Scientist: How does a small helical binder grip a surface that mixes greasy side chains with charged and polar ones? The target is a DUF2913 family protein from Shewanella algae.

Target sequence: MLFLVKAARNIKNIWLSCVSRSKLPEVLQRIQAQYLPAINNAAVGQSFQNLIAELQAENWLVILNCEVSGKLKLDSQGQNSLVISTEQYQQHLLDGKLIKPITLYIRADEQLIAQFAVKHALLFSQGDKKASCIKHHKAYRLYPDNQQPALALLKA

Starting binder, 92 residues: SAFAEALKKLVEFLDSGQKDGKHPYPELLLEIFKKLKEKKENEEEDKLIDAYIKFLEAMAKVNESGGEDEEAKKERNKRKEELKEVIEKMMQ

Folding the sequences together gives this model.
Amino acid sequence: MLFLVKAARNIKNIWLSCVSRSKLPEVLQRIQAQYLPAINNAAVGQSFQNLIAELQAENWLVILNCEVSGKLKLDSQGQNSLVISTEQYQQHLLDGKLIKPITLYIRADEQLIAQFAVKHALLFSQGDKKASCIKHHKAYRLYPDNQQPALALLKA
Amino acid sequence: SAFAEALKKLVEFLDSGQKDGKHPYPELLLEIFKKLKEKKENEEEDKLIDAYIKFLEAMAKVNESGGEDEEAKKERNKRKEELKEVIEKMMQ
Repeated sequence: MLFLVKAARNIKNIWLSCVSRSKLPEVLQRIQAQYLPAINNAAVGQSFQNLIAELQAENWLVILNCEVSGKLKLDSQGQNSLVISTEQYQQHLLDGKLIKPITLYIRADEQLIAQFAVKHALLFSQGDKKASCIKHHKAYRLYPDNQQPALALLKA
Repeated sequence: SAFAEALKKLVEFLDSGQKDGKHPYPELLLEIFKKLKEKKENEEEDKLIDAYIKFLEAMAKVNESGGEDEEAKKERNKRKEELKEVIEKMMQ
């Protein structure tokens, strides 16, 4: 029971578990509906700043002035959290425009992360635990102009 | 059919998604179509799914080179035209 619940929380597996030929048109429409606003988004940097502001308003622990090195521990009381290194936040955004890929270290339910990204017309990579040096956080990546090189994190 | 119409729209979407000669994402789509192929439900649909898989695999090879492998691009274009032909037959 618990193992099956954990496996079902992987968004990619959720998509695959529901696919059938009769439902394929709906599945494809849902994928395209999440991609189209993002690939047509001319203000990715502003959308990203708006997302950060919304996370702060939703009581997320947002850390933008942190040196990300080694094992980092966050003191939270079950808060969801977003960490961005000071270097990337300062150098990968130029006058509010995202000019280089930026790494987002996030601790939150992955469906919730996908919901926030889609709401703001942003395409995040799928979460990568091995690329994260922060305990309990996965590494997500946002690219300039939403030019994700692989399938983006999509809400189910 | 709704199946063929959806897959026609998907080809158009995949065509429109690259600015620098790269395609956006074959991997989840490949997994979806391979999963659909596991259940052989309809001969015409099986042919369409097979043509899609070949096209998506060719797209992935173009992406591996960052869009600089001209032979891979020719194969991708060939598979795309073959896929479009299968779609047109199913919609007629």

Colleague: It must cover the hydrophobic groups without leaving polar ones buried and unpaired. All structures and binding outcomes here are computed, not measured. Each variant is compared with the parent sequence, the best design so far.

Scientist: Does L7F+F33Y disrupt association with the target?

Colleague: Yes, association is predicted to weaken. The binder's Leu7 in helix 1 rests against target Leu24, which Phe33 in helix 2 only grazes. The mutations add bulk and a hydroxyl near that greasy spot, but no reliable pose emerges to show which matters.

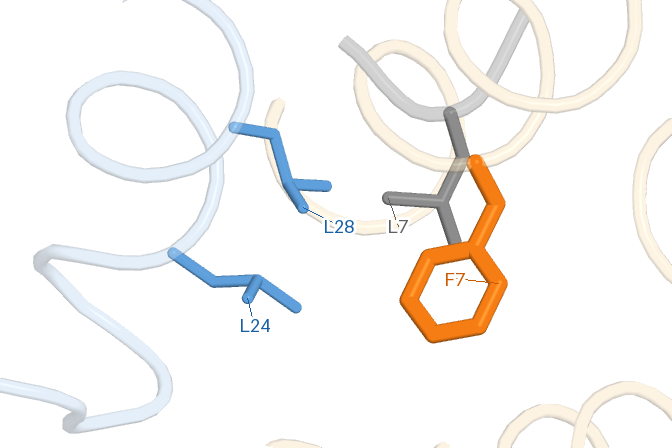
L7F near target Leu24 and Leu28, with the old side chain gray, the new one orange and target residues blue. Here and below, any dashes link polar atoms that lie close in one sampled model; the description keeps to bonds found in a majority of the models.

Scientist: Is L36Y+K37D+N42D an improvement?

Colleague: No, a predicted regression, with an uncertain pose. In the parent, helix 2's Leu36 nestles among target Val19, Ser20, Arg21 and Leu24, and hydrogen-bonds to Arg21 through its backbone. Tyrosine may be too large there, though both new aspartates also replace residues bordering that arginine.

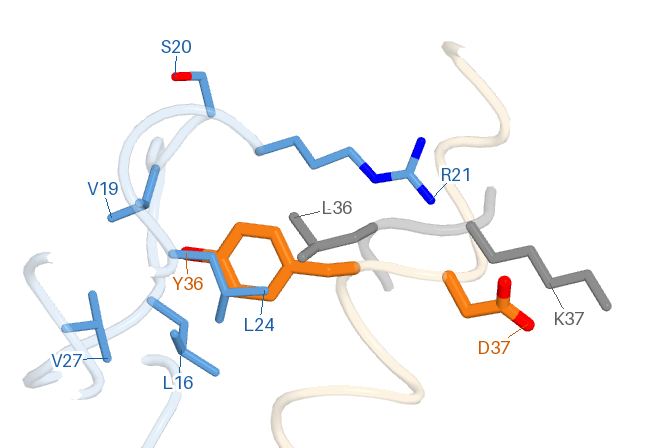
L36Y and K37D around target Val19, Ser20, Arg21 and Leu24.

Scientist: True or false: E31K+F33Y+K39H costs binding.

Colleague: True, a large loss is predicted. Helix 2's Glu31 forms a salt bridge with target Lys12, which lysine could repel instead. Loop residue Lys39 makes a backbone hydrogen bond to target Arg21. The variant cannot be placed confidently, so repulsion is only a guess.

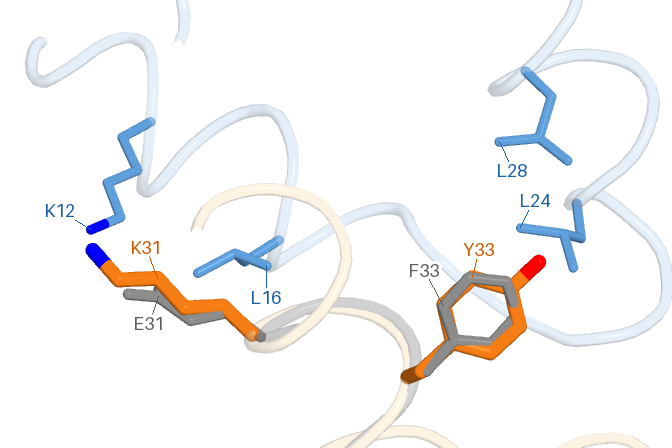
E31K and F33Y laid onto the parent's pose, near target Lys12, Leu16, Leu24 and Leu28.

Scientist: Does A6R+E45A hurt binding?

Colleague: Yes, badly, in a prediction that yields no dependable pose. Helix 1's small Ala6 sits against target Pro25, where arginine may crowd. Helix 3's Glu45 pairs with target Arg21, a salt bridge alanine cannot make.

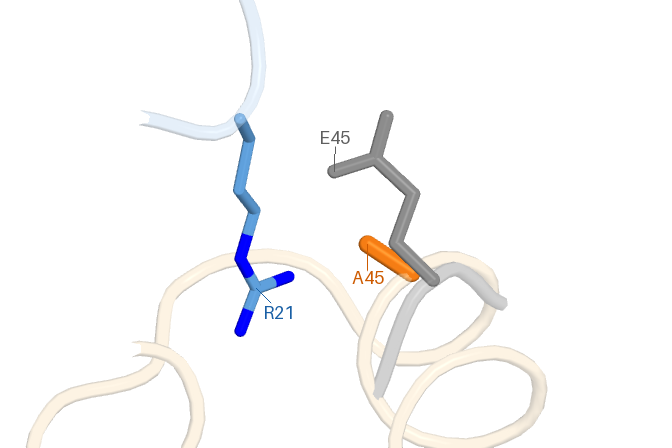
E45A laid onto the parent's pose beside target Arg21.

Scientist: Does F3A+K9G+P24N disrupt association?

Colleague: Yes, severely, and the modelled placement is unreliable. Alanine removes the helix 1 ring that covers target Arg21 and Leu24. The binder's Lys9 and Pro24 contribute little contact, but replacing them could loosen its helix and loop.

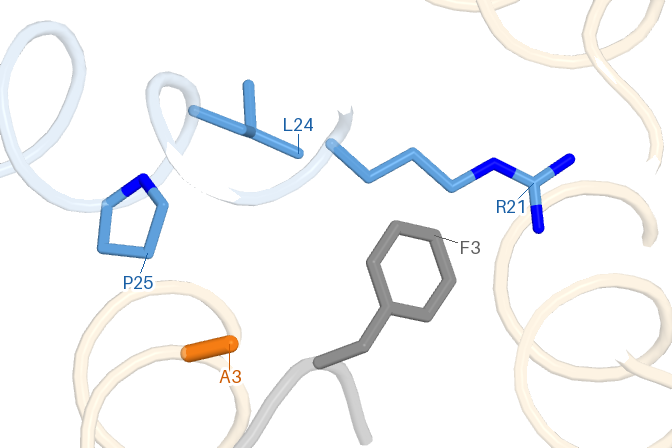
F3A near target Arg21, Leu24 and Pro25.

Scientist: Does F13Q+K40P+N77D improve binding?

Colleague: No, predicted binding is neither better nor worse. Helix 1's Phe13 touches target Gln32, Tyr35 and Leu36; glutamine keeps only Gln32 but adds a hydrogen bond, perhaps an even trade. Loop position 40 stays peripheral, and helix 4's position 77 makes no lasting contact. The binder's Glu31 also loses its salt bridge, so that pairing looks dispensable.

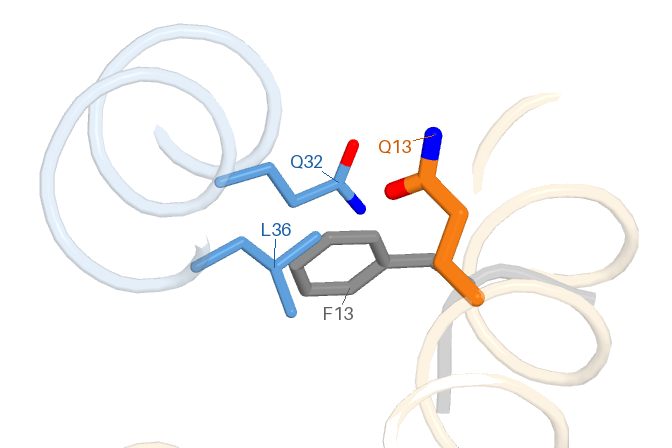
F13Q near target Gln32 and Leu36, with the old binder laid onto the new pose.

Scientist: True or false: L7F+Y25S+I49T costs binding.

Colleague: True, predicted binding falls sharply, with no trustworthy pose. The binder's loop residue Tyr25 lies against target Tyr35 and Leu151, and helix 3's Ile49 against target Arg21. Smaller, polar replacements probably give up hydrophobic cover, though L7F is present too.

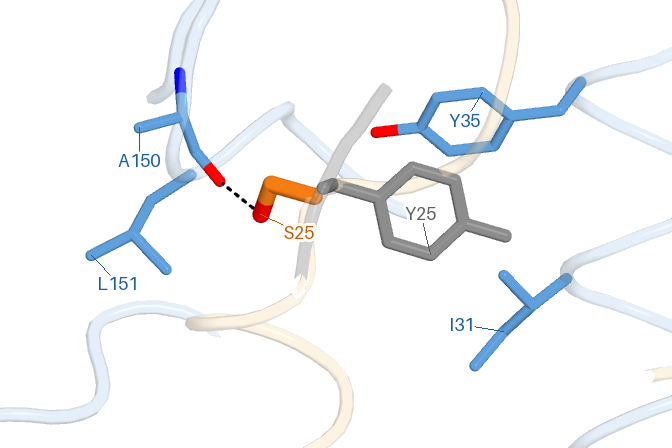
Y25S near target Ile31, Tyr35, Ala150 and Leu151.

Scientist: Does L7F+L10I+K35A hurt?

Colleague: No, predicted binding is essentially unchanged. The binder's Phe7 loses touch with target Leu24, while Ile10 preserves helix 1's contact with target Leu28. In helix 2, Ala35 meets target Trp15 instead of Leu16 and Val19. So L7F can be tolerated, at least in this company.

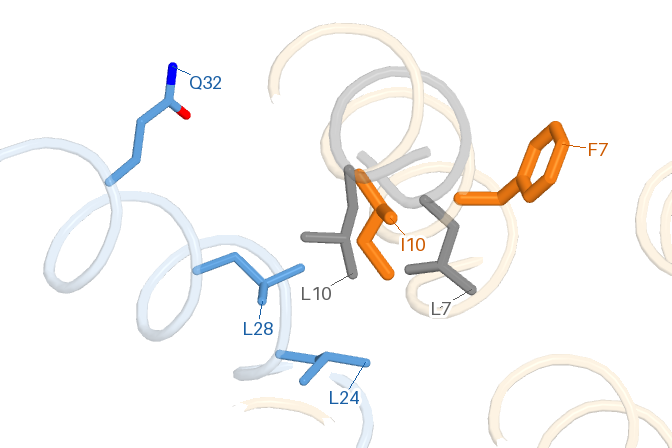
L10I and L7F near target Leu24, Leu28 and Gln32.

Scientist: Does F13Q+K39E+E44K disrupt association?

Colleague: No, association is predicted to strengthen, and this becomes the parent sequence. The binder's Glu39 lies along target Ser20 and Arg21, gaining a salt bridge to the arginine and a hydrogen bond to its backbone. Gln13 again bonds to target Gln32, while helix 3's Lys44 has no stable contact. Putting an acid beside arginine is a plausible cause, though it is not isolated.

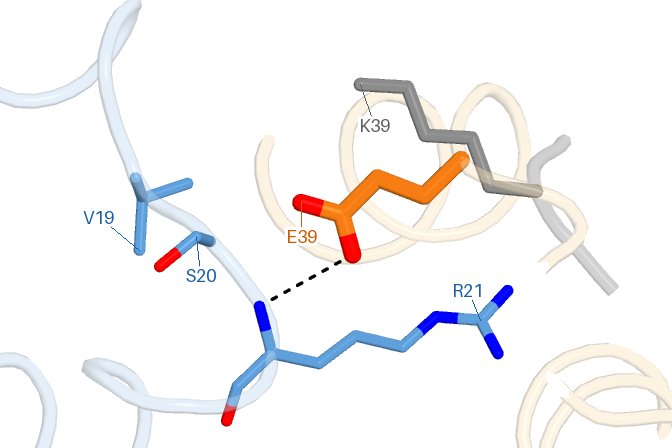
K39E beside target Val19, Ser20 and Arg21.

Scientist: Is K19I+Y25N+N42L an improvement?

Colleague: No, a steep predicted regression, leaving the pose unresolved. The parent's Lys19 in helix 1 hydrogen-bonds to the backbone of target Ile39, and its Tyr25 covers target Ile31 and Tyr35. Isoleucine's side chain cannot donate that bond, and asparagine lacks the ring. Loop position 42 is marginal to the interface.

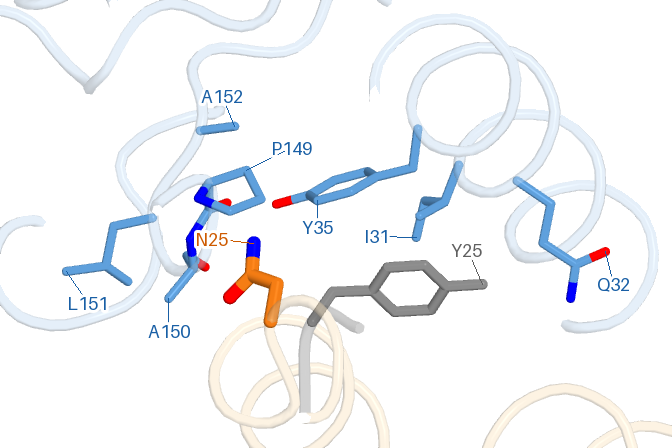
Y25N laid onto the parent's pose, near target Ile31, Tyr35 and Leu151.

Scientist: True or false: K19G+E31Y+E39W costs binding.

Colleague: True, much predicted binding is lost, and no pose is convincing. Tryptophan removes Glu39's charge pairing with target Arg21, glycine removes Lys19's side chain, and tyrosine adds bulk beside target Ile11. Any of these could contribute.

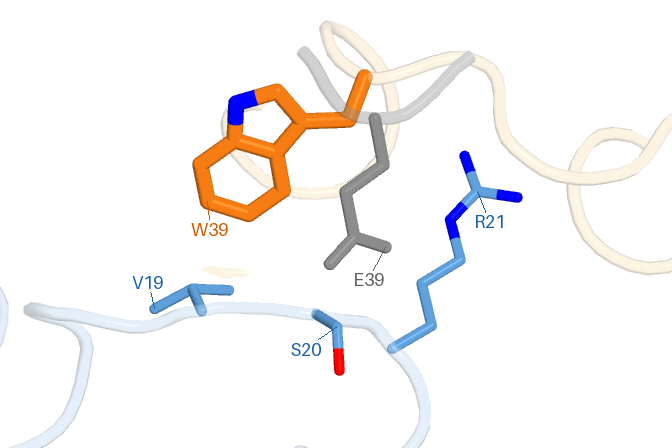
E39W near target Val19, Ser20 and Arg21.

Scientist: Does F3L+F33R+L36A hurt?

Colleague: Yes, greatly, by prediction, and the placement is doubtful. The binder's Phe3 and Leu36 both cover target Arg21 and Leu24. Shrinking them probably exposes that patch, while Arg33 brings positive charge nearby.

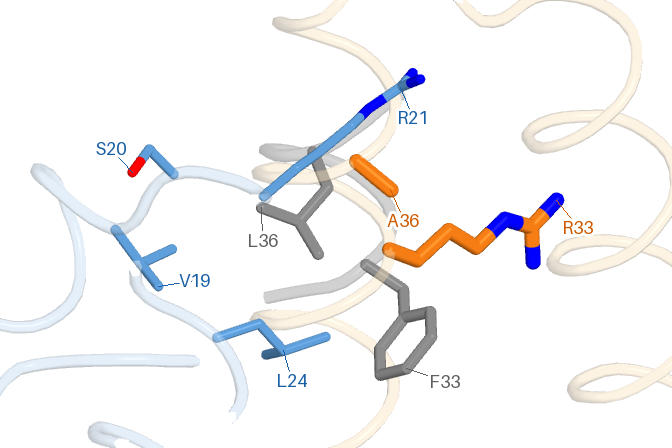
L36A and F33R laid onto the parent's pose, near target Val19, Ser20, Arg21 and Leu24.

Scientist: Does G17L+N63K+N77D disrupt association?

Colleague: No, the prediction improves, so these mutations are carried forward. Leucine gives helix 1 a side chain reaching target Gln32 and Leu36, and generally suits helices better than glycine. Helix 3's Lys63 brushes the target loop from Gln148 to Leu151, while Asp77 stays out of contact. The binder's Glu27 gains a hydrogen bond to target Leu151's backbone as Gln13 loses its own bond. Broader coverage may explain the gain.

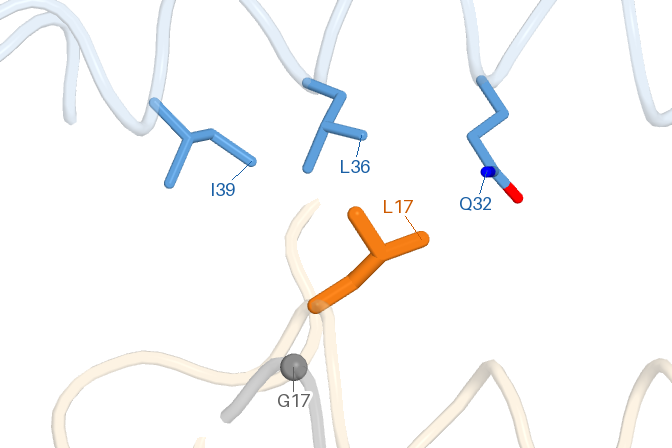
G17L near target Gln32, Leu36 and Ile39.

Scientist: Does L28V+K40P improve binding?

Colleague: Yes, a predicted improvement, giving a new parent sequence. Helix 2's Leu28 touches target Ile11, Ile31 and Leu151; valine keeps the last two and exchanges Ile11 for Trp15 and Tyr35. The shorter side chain may seat better in this hydrophobic cluster. Pro40 merely skims target Arg21 but could stiffen the binder's loop, so credit remains uncertain.

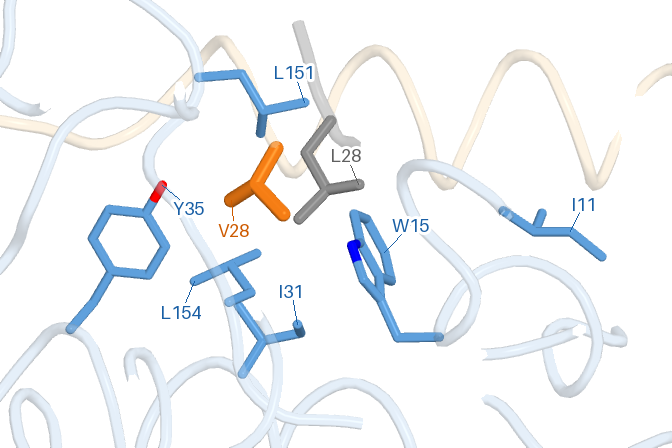
L28V among target Trp15, Ile31, Tyr35 and Leu151.

Scientist: True or false: F3S+K35E costs binding.

Colleague: True, heavily, and the modelled binder adopts a different pose. Its Ser3 no longer holds target Arg21 and Leu24, and position 35 leaves target Val19 to graze Leu4 and Ala8. Losing both contacts may unseat it.

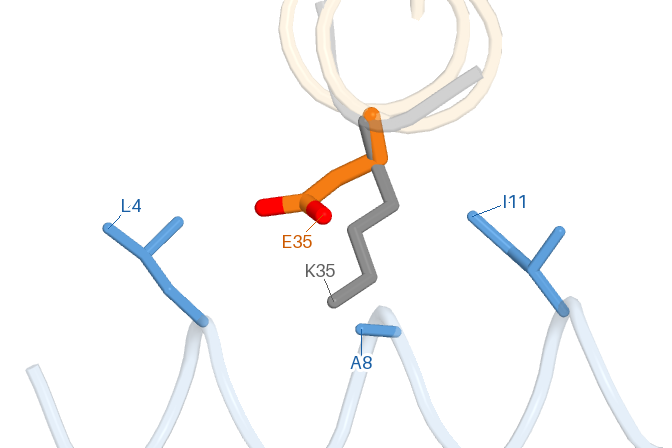
K35E near target Leu4, Ala8 and Ile11, with the old binder laid onto the new pose.

Scientist: Does Y25M+A72L hurt?

Colleague: Yes, predicted binding drops steeply. The binder's Met25 retains target Tyr35 but trades Ile39 for Ile31, and its Gln13 and Ile32 lose contacts too. A flexible chain may brace this region less well than a ring. Helix 4's Leu72 makes no persistent contact, though it could affect the fold.

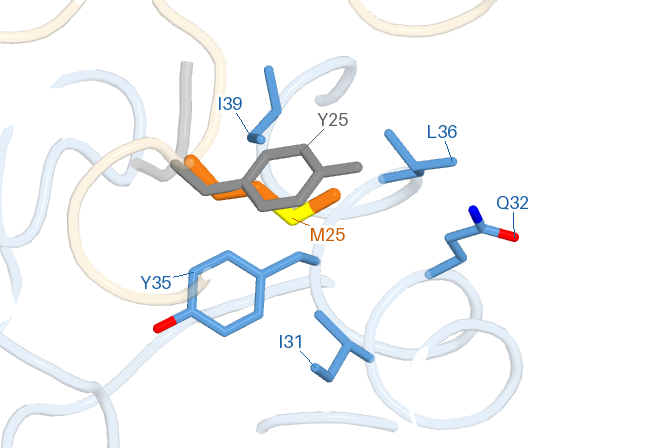
Y25M near target Ile31, Tyr35 and Ile39.

Scientist: Does F3K+L10F+E31M disrupt association?

Colleague: No, predicted association is about the same, so the parent stays. The binder's Lys3 hydrogen-bonds to target Arg21's backbone and touches Pro25. Phe10 spans target Leu28 and Gln32, and Met31 meets target Ile11, Leu16 and Leu151. These gains may offset contacts lost by the binder's Gln13 and Val28. A ring at position 3 is evidently not indispensable.

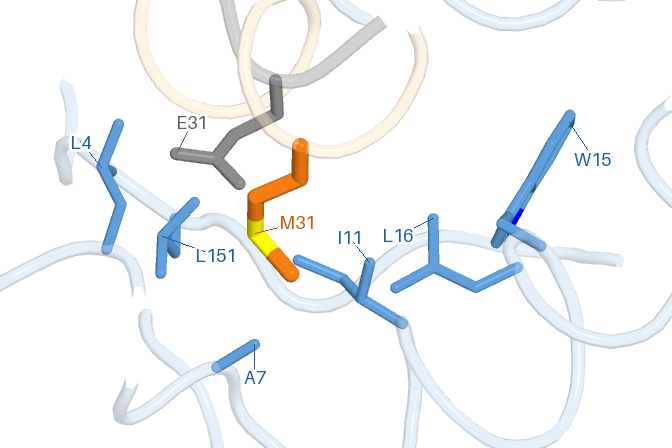
E31M near target Ile11, Leu16 and Leu151.

Scientist: Is E39K+D50E+K63L an improvement?

Colleague: No, a large predicted regression. The binder's Lys39 keeps the backbone bond to target Arg21 but puts like charges together. Leu63 touches target Gln148 without Lys63's hydrogen bond to its backbone. Helix 3's position 50 stays off the interface. Repulsion and the lost bond are both plausible causes.

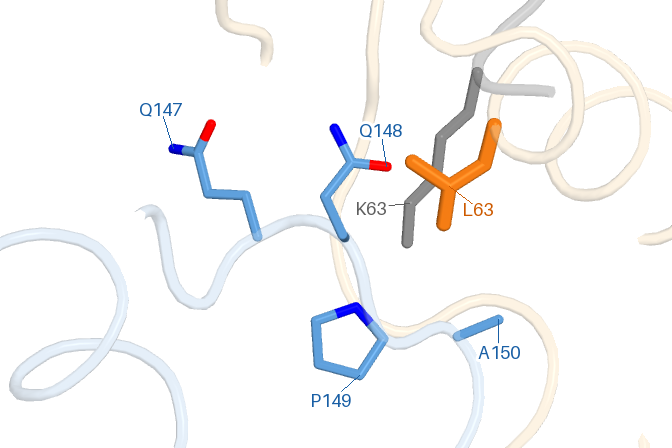
K63L near target Gln147, Gln148, Pro149 and Ala150.

Scientist: Which design comes out best overall?

Colleague: The one carrying F13Q+G17L+L28V+K39E+K40P+E44K+N63K+N77D. It has a confidently modelled interface and is predicted to bind far better than the start.

Final sequence: SAFAEALKKLVEQLDSLQKDGKHPYPEVLLEIFKKLKEEPENEKEDKLIDAYIKFLEAMAKVKESGGEDEEAKKERDKRKEELKEVIEKMMQ

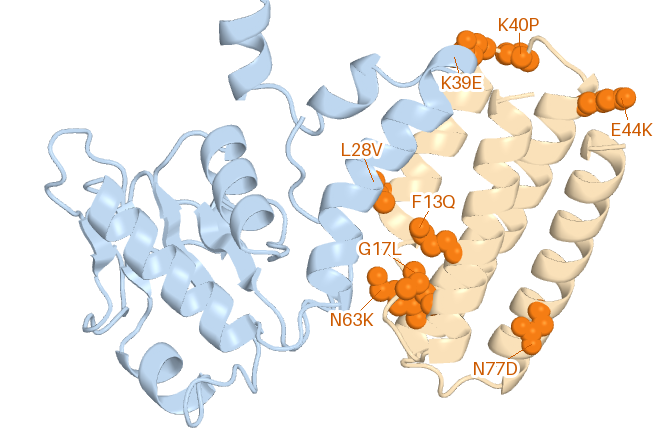
The final complex, with the target pale blue, the binder pale orange and side chains that differ from the start as orange spheres.

Scientist: What does this target want from a binder?

Colleague: The predictions favor surrounding target Arg21 with both hydrocarbon and acid: the binder's Phe3, Leu36 and Ile49 cover it, Glu45 and Asp46 form salt bridges, and Glu39 sits alongside, retaining only a backbone bond in the final model.

They also favor hydrophobic binder residues at 7 and 10 against target Leu24 and Leu28, compact Val28 and Ile32 around target Trp15, and Tyr25 against target Tyr35 and Ile39. At the edges, the binder's Gln13 meets target Gln32, while Lys22 and Lys63 hydrogen-bond to target Asn40 and Gln148. Leu17 belongs to an improving variant, though its contacts do not persist.

Variants that replace the binder's Tyr25 or Leu36, put a tiny residue at 3, or remove an acid at 39 or 45 all fare worse in the predictions. Those are the changes to avoid, bearing in mind that each comes with other mutations.